Reshaping a nanobody against a bacterial methyltransferase

Our starting design is a nanobody that sits across a helix, a neighbouring strand and nearby loops of a bacterial class I SAM-dependent methyltransferase. Every structure and every change in binding here is computed, and none is measured.

The target sequence, possibly a single domain: MSVIFDLQRMPLPDQSIDMVICNHVLEHVEDDRIAMAEILRVLKPGAAALLQAPIAAHEAETIEDPSVTDPAEREQRFGQDDHVRLYGQDYASRLRNAGFDLDCVKWTEQPELFGGAPERYGLNPEEILFLGKKPREAV

The starting nanobody: QVQLVESGGGLVQVGGSLRLSCVVSGSSFRFILMGWYRQAPGKRREMVADIYNRGSTEYAGSVKGRFTISRDNAKKTSYLQMNNVKPEDTGVYYCRLDDEEVYWGQGTQVTVSS

Computed backbone of the complex, before any changes:
């Protein structure tokens, strides 16, 4: 049986997931704020999501318009025919505003976190990794 | 109120050096990213350097090897060391702080003369 999950409404319990890998997904999602809230909902407190997305070096702010459905218009505005946004230099702020406790690290600068060989995991050693943790509840 | 105040800009000769500072004032921050951006007349603002909360850095290709970003979390300060400056480095340099919101400074002018 095949099940297609909507990232904006996942059929998963609150605080049930030890880690989310959400690489190169959010630029496709109609409302990324809803998707980020769902990722936070399903994560256990202190658990992390890996949230890589393409970031436009020359854009101070994200460009988005989910009402654009034409593939040619999407390519013109967002750089690819199935994207609904082009993230700008405000990407880290958008993640933190969604509620993630964000760590941004290079693989090579945290070898204990990821082990010794980034190519085993298909990672560029110079890539900044966007690790969003769910905050622990206050006591 | 979070405020960012840049300093250290001015006139510098080609091949020379400048050090820019950005002091963050205010009562509530969590620093994930501090950065430097620049804007030349008639051009878009561009990233120059970013430094993340654990010390990782990124640089624009045009400045890599010549500029160095650093931060002092205790002083709430970001530094941009500009070495071997070129005429194309001329512009207004802006400090950026990324927290739950993005904050920008007012900018400091850097002018490279021959």
């Amino acid at each position: 049986m095949s099940v297609i999950f909507d990232l904006q409404r996942m059929p998963l319990p609150d605080q049930s997931i030890d880690m989310v890998i959400c690489n190169h997904v959010l630029e496709h999602v109609e409302d990324d704020r809803i998707a980020m809230a769902e990722i936070l909902r399903v994560l256990k407190p202190g658990a992390a999501a890996l949230l890589q997305a393409p970031i436009a070096a020359h854009e101070a702010e994200t460009i988005e318009d989910p009402s654009v459905t034409d593939p040619a218009e999407r390519e013109q505005r967002f750089g690819q025919d199935d994207h609904v946004r082009l993230y700008g230099q405000d990407y880290a702020s958008r993640l933190r505003n969604a509620g993630f406790d964000l760590d941004c690290v290079k693989w090579t600068e945290q070898p204990e976190l990821f082990g010794g060989a980034p190519e085993r995991y298909g990672l560029n050693p110079e890539e900044i990794l966007f690790l969003g943790k769910k905050p622990r509840e206050a006591v | 109120q979070v405020q960012l105040v840049e300093s250290g800009g001015g006139l510098v000769q080609v091949g020379g050096s400048l050090r820019l500072s950005c002091v963050v004032s205010g009562s509530s921050f969590r620093f994930i990213l501090m950065g430097w951006y620049r804007q030349a007349p008639g051009k878009r603002r561009e990233m120059v350097a970013d430094i993340y909360n654990r010390g990782s850095t990124e640089y624009a290709g045009s400045v890599k090897g010549r500029f160095t970003i650093s931060r002092d979390n205790a002083k709430k300060t970001s530094y941009l060391q500009m070495n071997n400056v070129k005429p194309e480095d001329t512009g207004v340099y802006y400090c950026r702080l990324d927290d739950e919101e993005v904050y920008w400074g007012q900018g400091t002018q850097v002018t490279v003369s021959s």

Numbering runs sequentially along each chain, without an antibody scheme. The binder's CDR3 lies along the target's Gln89, Asp90, Ser93 and Arg96, while CDR2 follows the stretch from Asp103 to Glu109 and reaches Ile128. CDR1 rests on the target's Arg96 and Leu102, and the framework meets its His58, Glu59 and Gln89. Each candidate carries mutations in the binder and is compared with the reference, the best design so far.

1. We begin with G55A, R96H and V102I. The binder's Gly55 has no steady contact, its Arg96 hydrogen-bonds to the backbone of target Gln89, and its Val102 rests on target Asp90. Computed against the reference, the set is negative for binding. The candidate has no reliable pose, so contacts cannot tell us why.

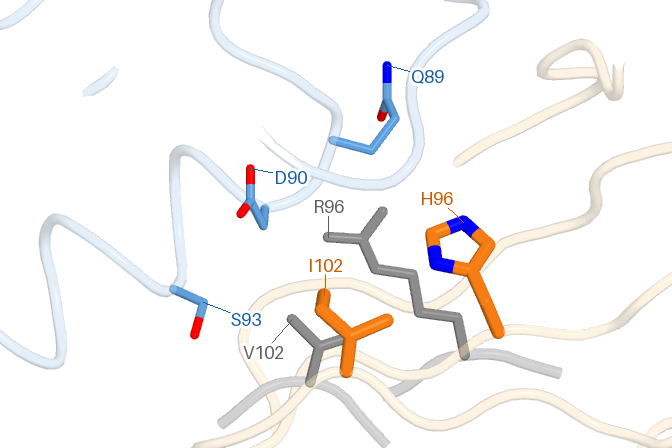
V102I and R96H near target Gln89, Asp90 and Ser93, with old side chains gray, new ones orange and target residues blue. Each close-up shows one of several predicted models, with close polar atoms joined by dashes; only those that persist from model to model count as bonds in the text.

2. Next come L33D and V102L. The binder's Leu33 makes no lasting contact, and Val102 sits against target Asp90. The pair is predicted to leave a poorer binder than the reference. Its placement is uncertain, and the two mutations cannot be separated.

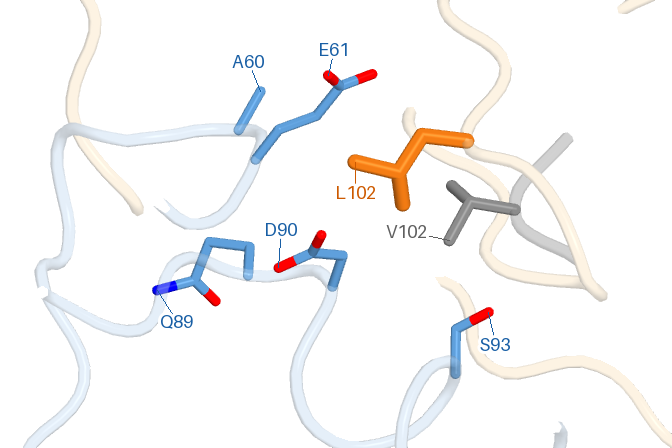
V102L beside target Ala60, Gln89 and Asp90.

3. Now V102L, at that Asp90 contact, joins S56V. The binder's Ser56 hydrogen-bonds to target Glu109 and the backbone of target Lys106. On the target, this is a probable impairment. No trustworthy pose emerges, but valine lacks a hydroxyl, which may cost a polar anchor.

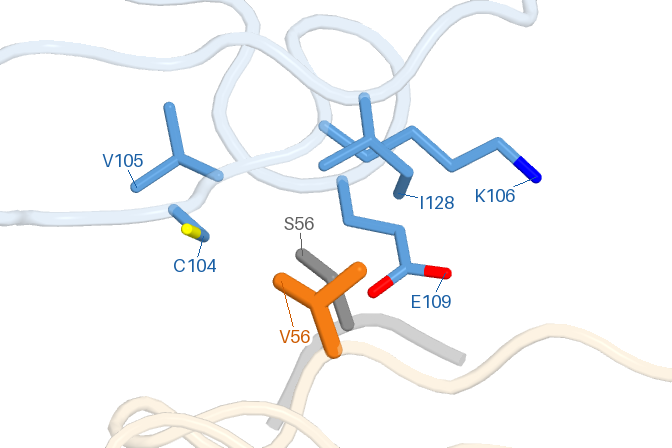
S56V near target Lys106 and Glu109.

4. S56R changes the same serine, while D99L replaces an aspartate that forms a salt bridge with target Arg96. The predicted verdict is reduced binding. The pose is unresolved; plausibly arginine is too long for the serine's place, and leucine cannot pair with a charge.

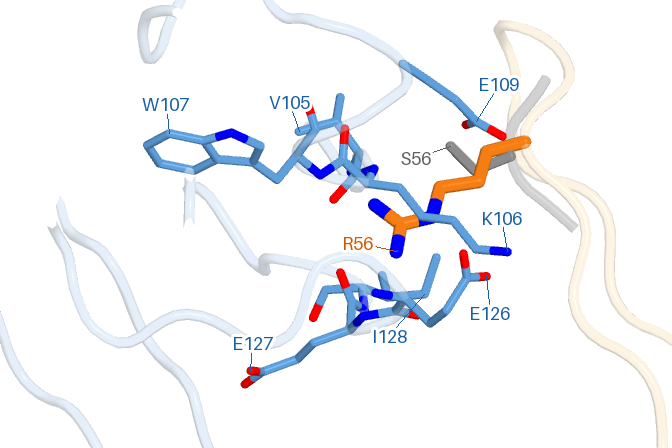
S56R overlaid on the reference pose, near target Lys106, Glu109 and Ile128.

5. Take D98H and E101S. The binder's Asp98 lies against target Ser93 and hydrogen-bonds to its backbone, while Glu101 only grazes that serine. Relative to the reference, the modelled association weakens. Without a dependable pose, we can only suspect that a histidine ring fits poorly against the helix.

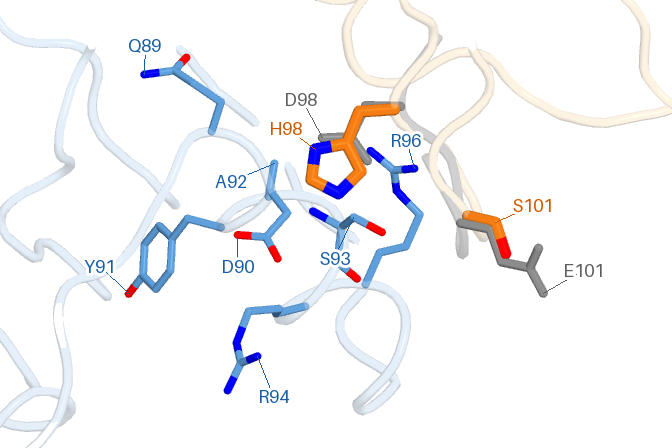
D98H and E101S overlaid on the reference pose, near target Ser93 and Arg96.

6. Here we have I32A, Y52L and S56P. The binder's Ile32 touches target Arg96 and Leu102, Tyr52 covers target Cys104 and Ile128, and Ser56 bonds to target Lys106 and Glu109. If tested, this candidate should come out behind the reference. It has no convincing placement, perhaps because two packing side chains shrink and proline cannot donate hydrogen bonds.

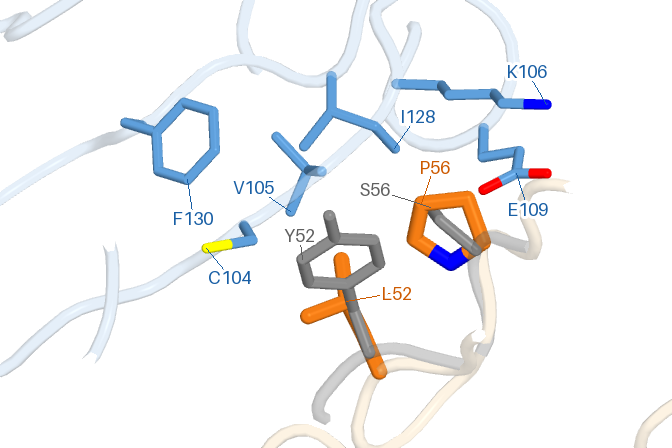
Y52L and S56P overlaid on the reference pose, near target Cys104, Lys106 and Ile128.

7. Consider D50N, R54K and E58L in CDR2. The binder's Asp50 brushes target Gln89, Arg54 forms a salt bridge with target Asp103 and touches Val105, and Glu58 lies on target Ile128. The computed outcome is positive for binding. Asn50 hydrogen-bonds to Gln89, Lys54 rests against Asp103 and Val105, and Leu58 keeps the Ile128 contact. Leucine plausibly suits that nonpolar neighbour better than glutamate, though no mutation can claim the gain alone. All three enter the reference.

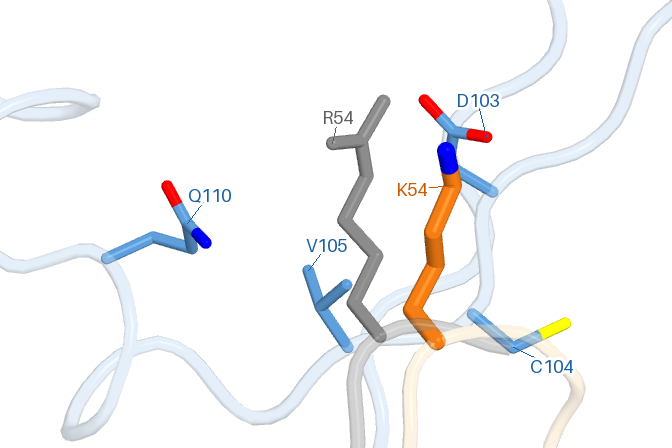
R54K beside target Asp103 and Val105.

8. We turn to S56N and D98Y. Besides its hydrogen bonds, the binder's Ser56 now touches target Val105, and Asp98 hydrogen-bonds to target Ser93. We predict a much poorer binder than the reference. No firm pose is found, though tyrosine, like histidine earlier, may be too bulky beside Ser93.

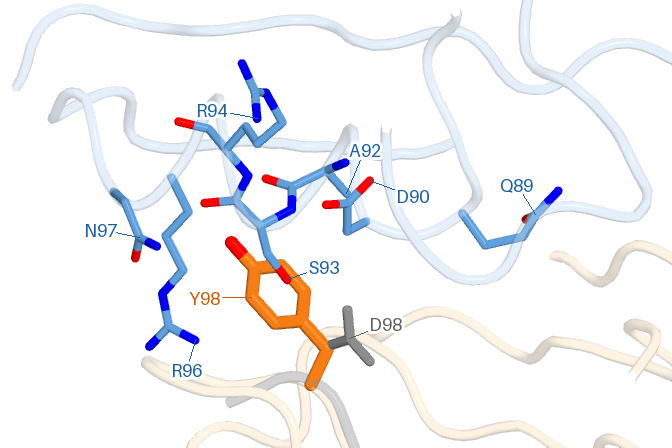
D98Y overlaid on the reference pose, near target Ser93, Arg96 and Asn97.

9. This candidate combines R30Y, S56W and T57E. The backbones of binder Arg30 and Thr57 hydrogen-bond to target Arg96 and Lys106 respectively, and Ser56 holds target Lys106 and Glu109. The result is a probable large impairment. The pose is doubtful, but tryptophan could crowd the serine's site, and the new glutamate could be repelled by Glu109.

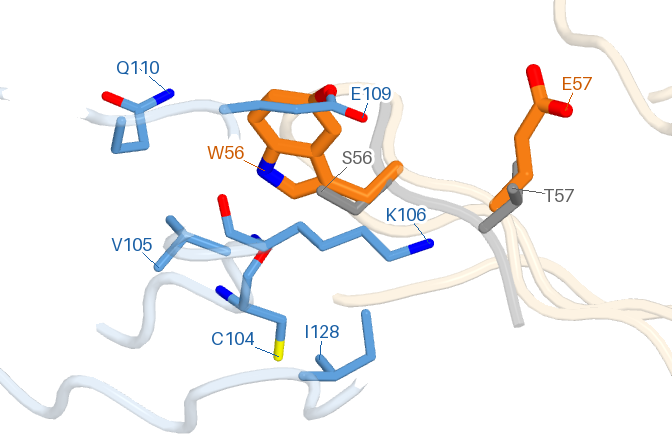
S56W and T57E near target Lys106 and Glu109.

10. R30Y and S56N return at those same contacts, with F31T, where the binder's phenylalanine skims target Arg96. The computed verdict is reduced binding. Tyr30 lies against Arg96 and bonds to the backbone of target Leu102, while Thr31 has no steady partner. Asn56 keeps target Glu109, but its bond to the target backbone moves from Lys106 to Cys104. The binder's Lys54 and Leu58 lose Val105 and Ile128, suggesting that CDR2 is displaced.

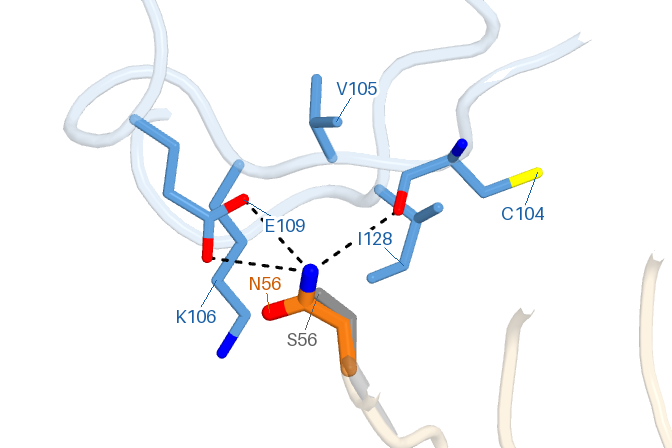
S56N near target Cys104, Lys106 and Glu109.

11. Now we try R30D and R96L. The binder's Arg30 bonds through its backbone to target Arg96, and the binder's own Arg96 now bonds to the backbone of target Ala60. The predicted association strengthens. Asp30 keeps its backbone bond and adds a salt bridge to target Arg96, while Leu96 has no steady contact. Binder Tyr37 gains hydrogen bonds to target Ala57 and Gln89, although binder Arg44 loses its salt bridge to Glu59. Replacing like charges with opposite ones is a likely contributor, and both mutations are carried forward.

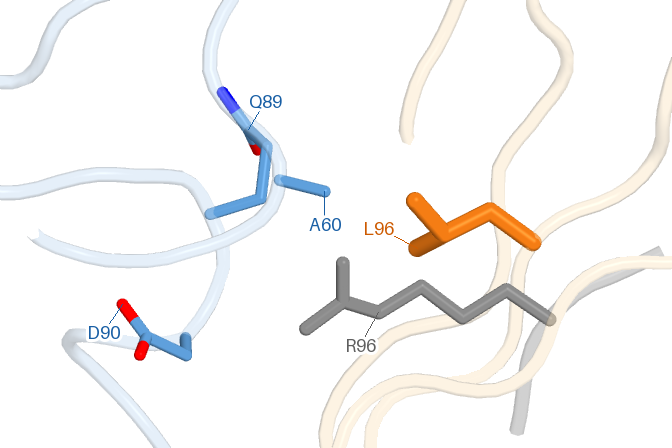
R96L near target Ala60, Gln89 and Asp90.

12. Next are I32L and E101K. The binder's Ile32 touches target Ala92, Arg96, Leu102 and Cys104, while Glu101 has no regular partner. If tested, this candidate should come out ahead of the reference. Leu32 trades Cys104 for Ser93, and Lys101 just grazes Ser93. Binder Leu33, Tyr52 and Asn53 gain contacts with target Gln89, Phe130 and Leu102 respectively. Leucine's shape may seat the loops better, though lysine's charge could also matter. We keep both.

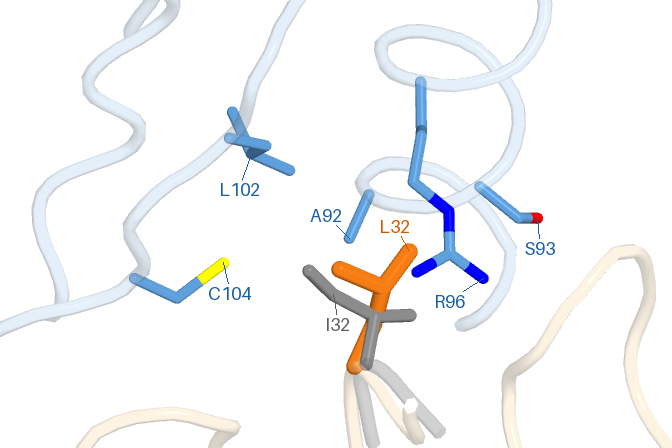
I32L among target Ala92, Ser93, Arg96 and Leu102.

13. We revisit L33D and V102L on this reference, where binder Leu33 rests on target Gln89 and Val102 spans target Ala60, Gln89 and Asp90. The computed outcome is strongly negative for binding. Asp33 forms a salt bridge with target Arg96, but binder Leu32 loses Ala92, Ser93 and Arg96, and binder Leu102 retains only Asp90. The new charge pair apparently fails to repay the lost packing.

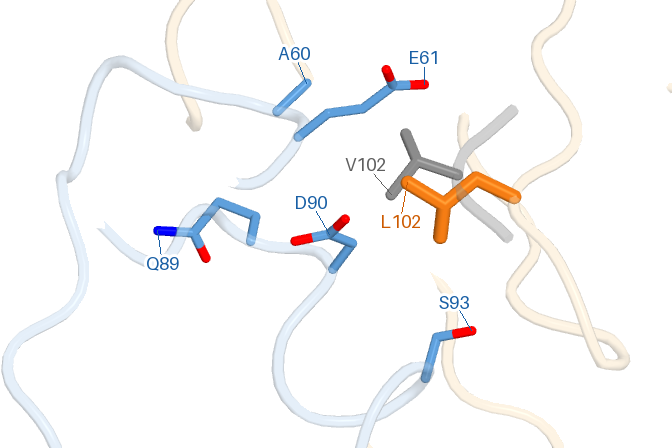
V102L near target Ala60, Gln89 and Asp90.

14. Here L33D, at the Gln89 contact, comes with D99Q. The binder's Asp99 holds target Arg96 by a salt bridge and a backbone hydrogen bond. The pair is predicted to leave a poorer binder. Asp33 again takes Arg96, Gln99 merely brushes target Ser93, and binder Leu32 loses Ala92 and Ser93. That recurring loss suggests Asp33 pulls CDR1 out of place.

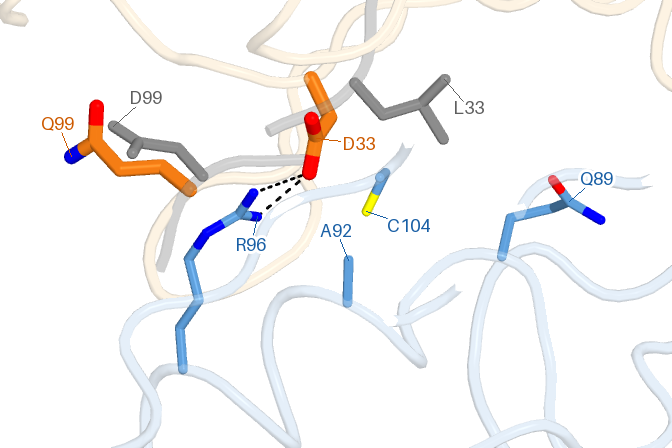
L33D and D99Q near target Gln89, Ala92 and Arg96.

15. N53D is paired with V102L. The binder's Asn53 hydrogen-bonds to the backbone of target Leu102 and Cys104, and Val102 touches target Ala60, Gln89 and Asp90. This is a probable impairment. Binder Leu102 keeps all three neighbours, but Asp53 leaves the strand for target Arg96, and binder Tyr52 loses Phe130. The strand likely needs asparagine's amide, since aspartate's side chain cannot donate a hydrogen bond.

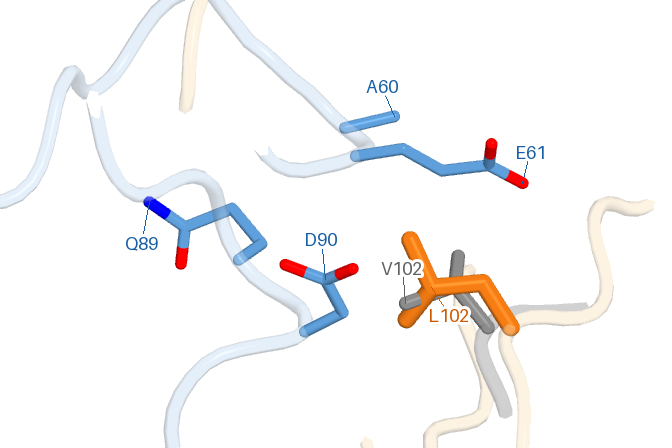
V102L against target Ala60, Gln89 and Asp90.

16. Take E100G with V102L. The backbone of binder Glu100 bonds to target Asn97, and Val102 has the same three partners. The predicted verdict is reduced binding. Gly100 only skims the helix, binder Leu102 loses Asp90, and binder Asp99 loses its salt bridge to target Arg96. Glycine may make CDR3 too flexible.

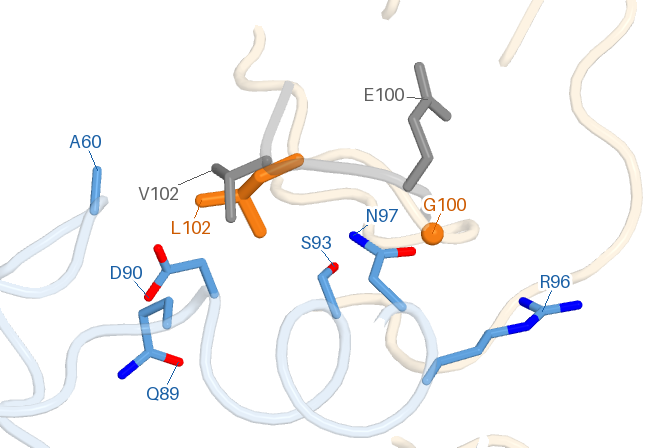
V102L and E100G near target Asp90, Arg96 and Asn97.

17. Consider F29M and L33F. The binder's Phe29 lightly touches target Arg96, and Leu33 lies on target Gln89. The modelled association weakens. Met29 makes no steady contact and Phe33 stays on Gln89, but binder Asn53 loses both bonds to the target's backbone and Tyr52 loses Phe130. Repacking within CDR1 may be nudging CDR2 away.

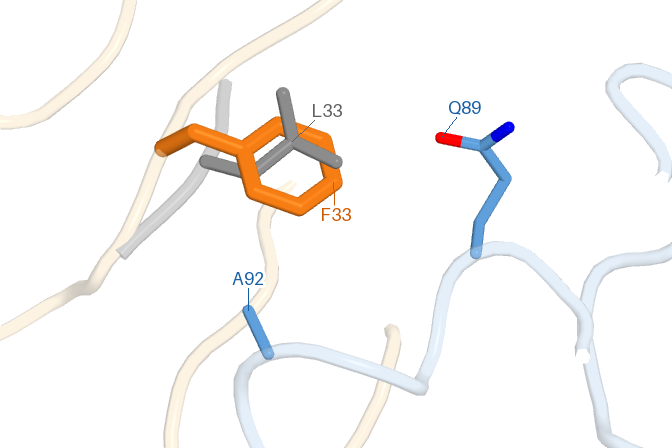
L33F near target Gln89 and Ala92.

18. We come to L32Y and N50D. The binder's Leu32 nestles among target Ala92, Ser93, Arg96 and Leu102, and Asn50 hydrogen-bonds to target Gln89. If tested, this candidate should fall far behind the reference. Asp50 keeps the bond, but Tyr32 loses Ser93, and binder Lys54, Ser56 and Asp98 lose packing against target Asp103, Val105 and Ser93 respectively. The ring may wedge the surfaces apart, though the restored charge could share the blame.

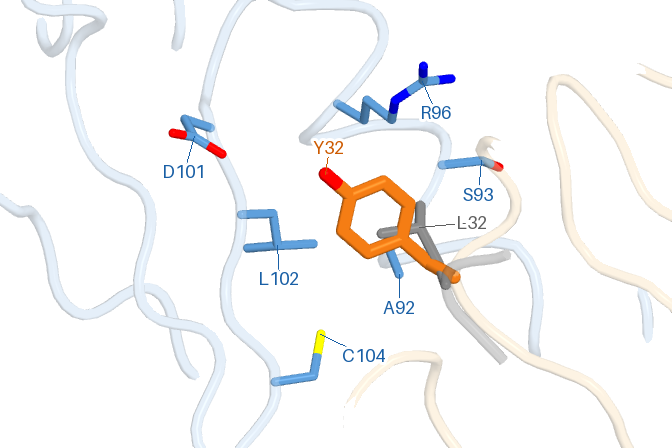
L32Y among target Ala92, Ser93, Arg96 and Leu102.

The best design overall is candidate 12, carrying R30D, I32L, D50N, R54K, E58L, R96L and E101K. It is predicted to bind far better than the start, with moderate confidence in its interface.

Its sequence: QVQLVESGGGLVQVGGSLRLSCVVSGSSFDFLLMGWYRQAPGKRREMVANIYNKGSTLYAGSVKGRFTISRDNAKKTSYLQMNNVKPEDTGVYYCLLDDEKVYWGQGTQVTVSS

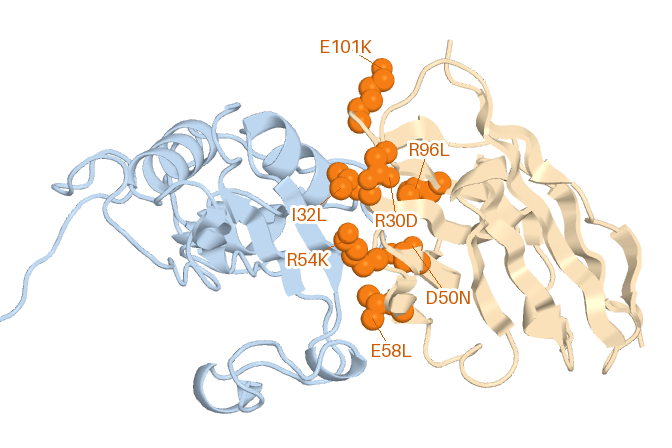
The final complex, with the target pale blue, the binder pale orange and side chains that differ from the start as orange spheres.

So what does this target want? Since mutations always come in groups, each preference is an inference. Along the helix, the predictions favor a leucine at binder position 32, seated among target Ala92, Ser93, Arg96 and Leu102. They favor aspartates at binder positions 30 and 99 near target Arg96, and another at 98 for Ser93. Around target Gln89, they favor binder Tyr37 and Asn50 for hydrogen bonds, with Leu33, Leu96 and Val102 for packing.

Along the strand, they favor binder Asn53 bonding to the target's backbone, Lys54 pairing with Asp103, and a small Ser56 holding Lys106 and Glu109. Binder Tyr52 and Leu58 supply cover for the nonpolar patch around target Ile128.

They disfavor rings at binder positions 32, 33 and 98, glycine at 100, a larger side chain at 102, and every replacement tried for Ser56. They also disfavor aspartate at 33 or 53, where a new salt bridge to target Arg96 comes with lost packing or hydrogen bonds. An added charge pair appears useful only when the surrounding contacts stay in place.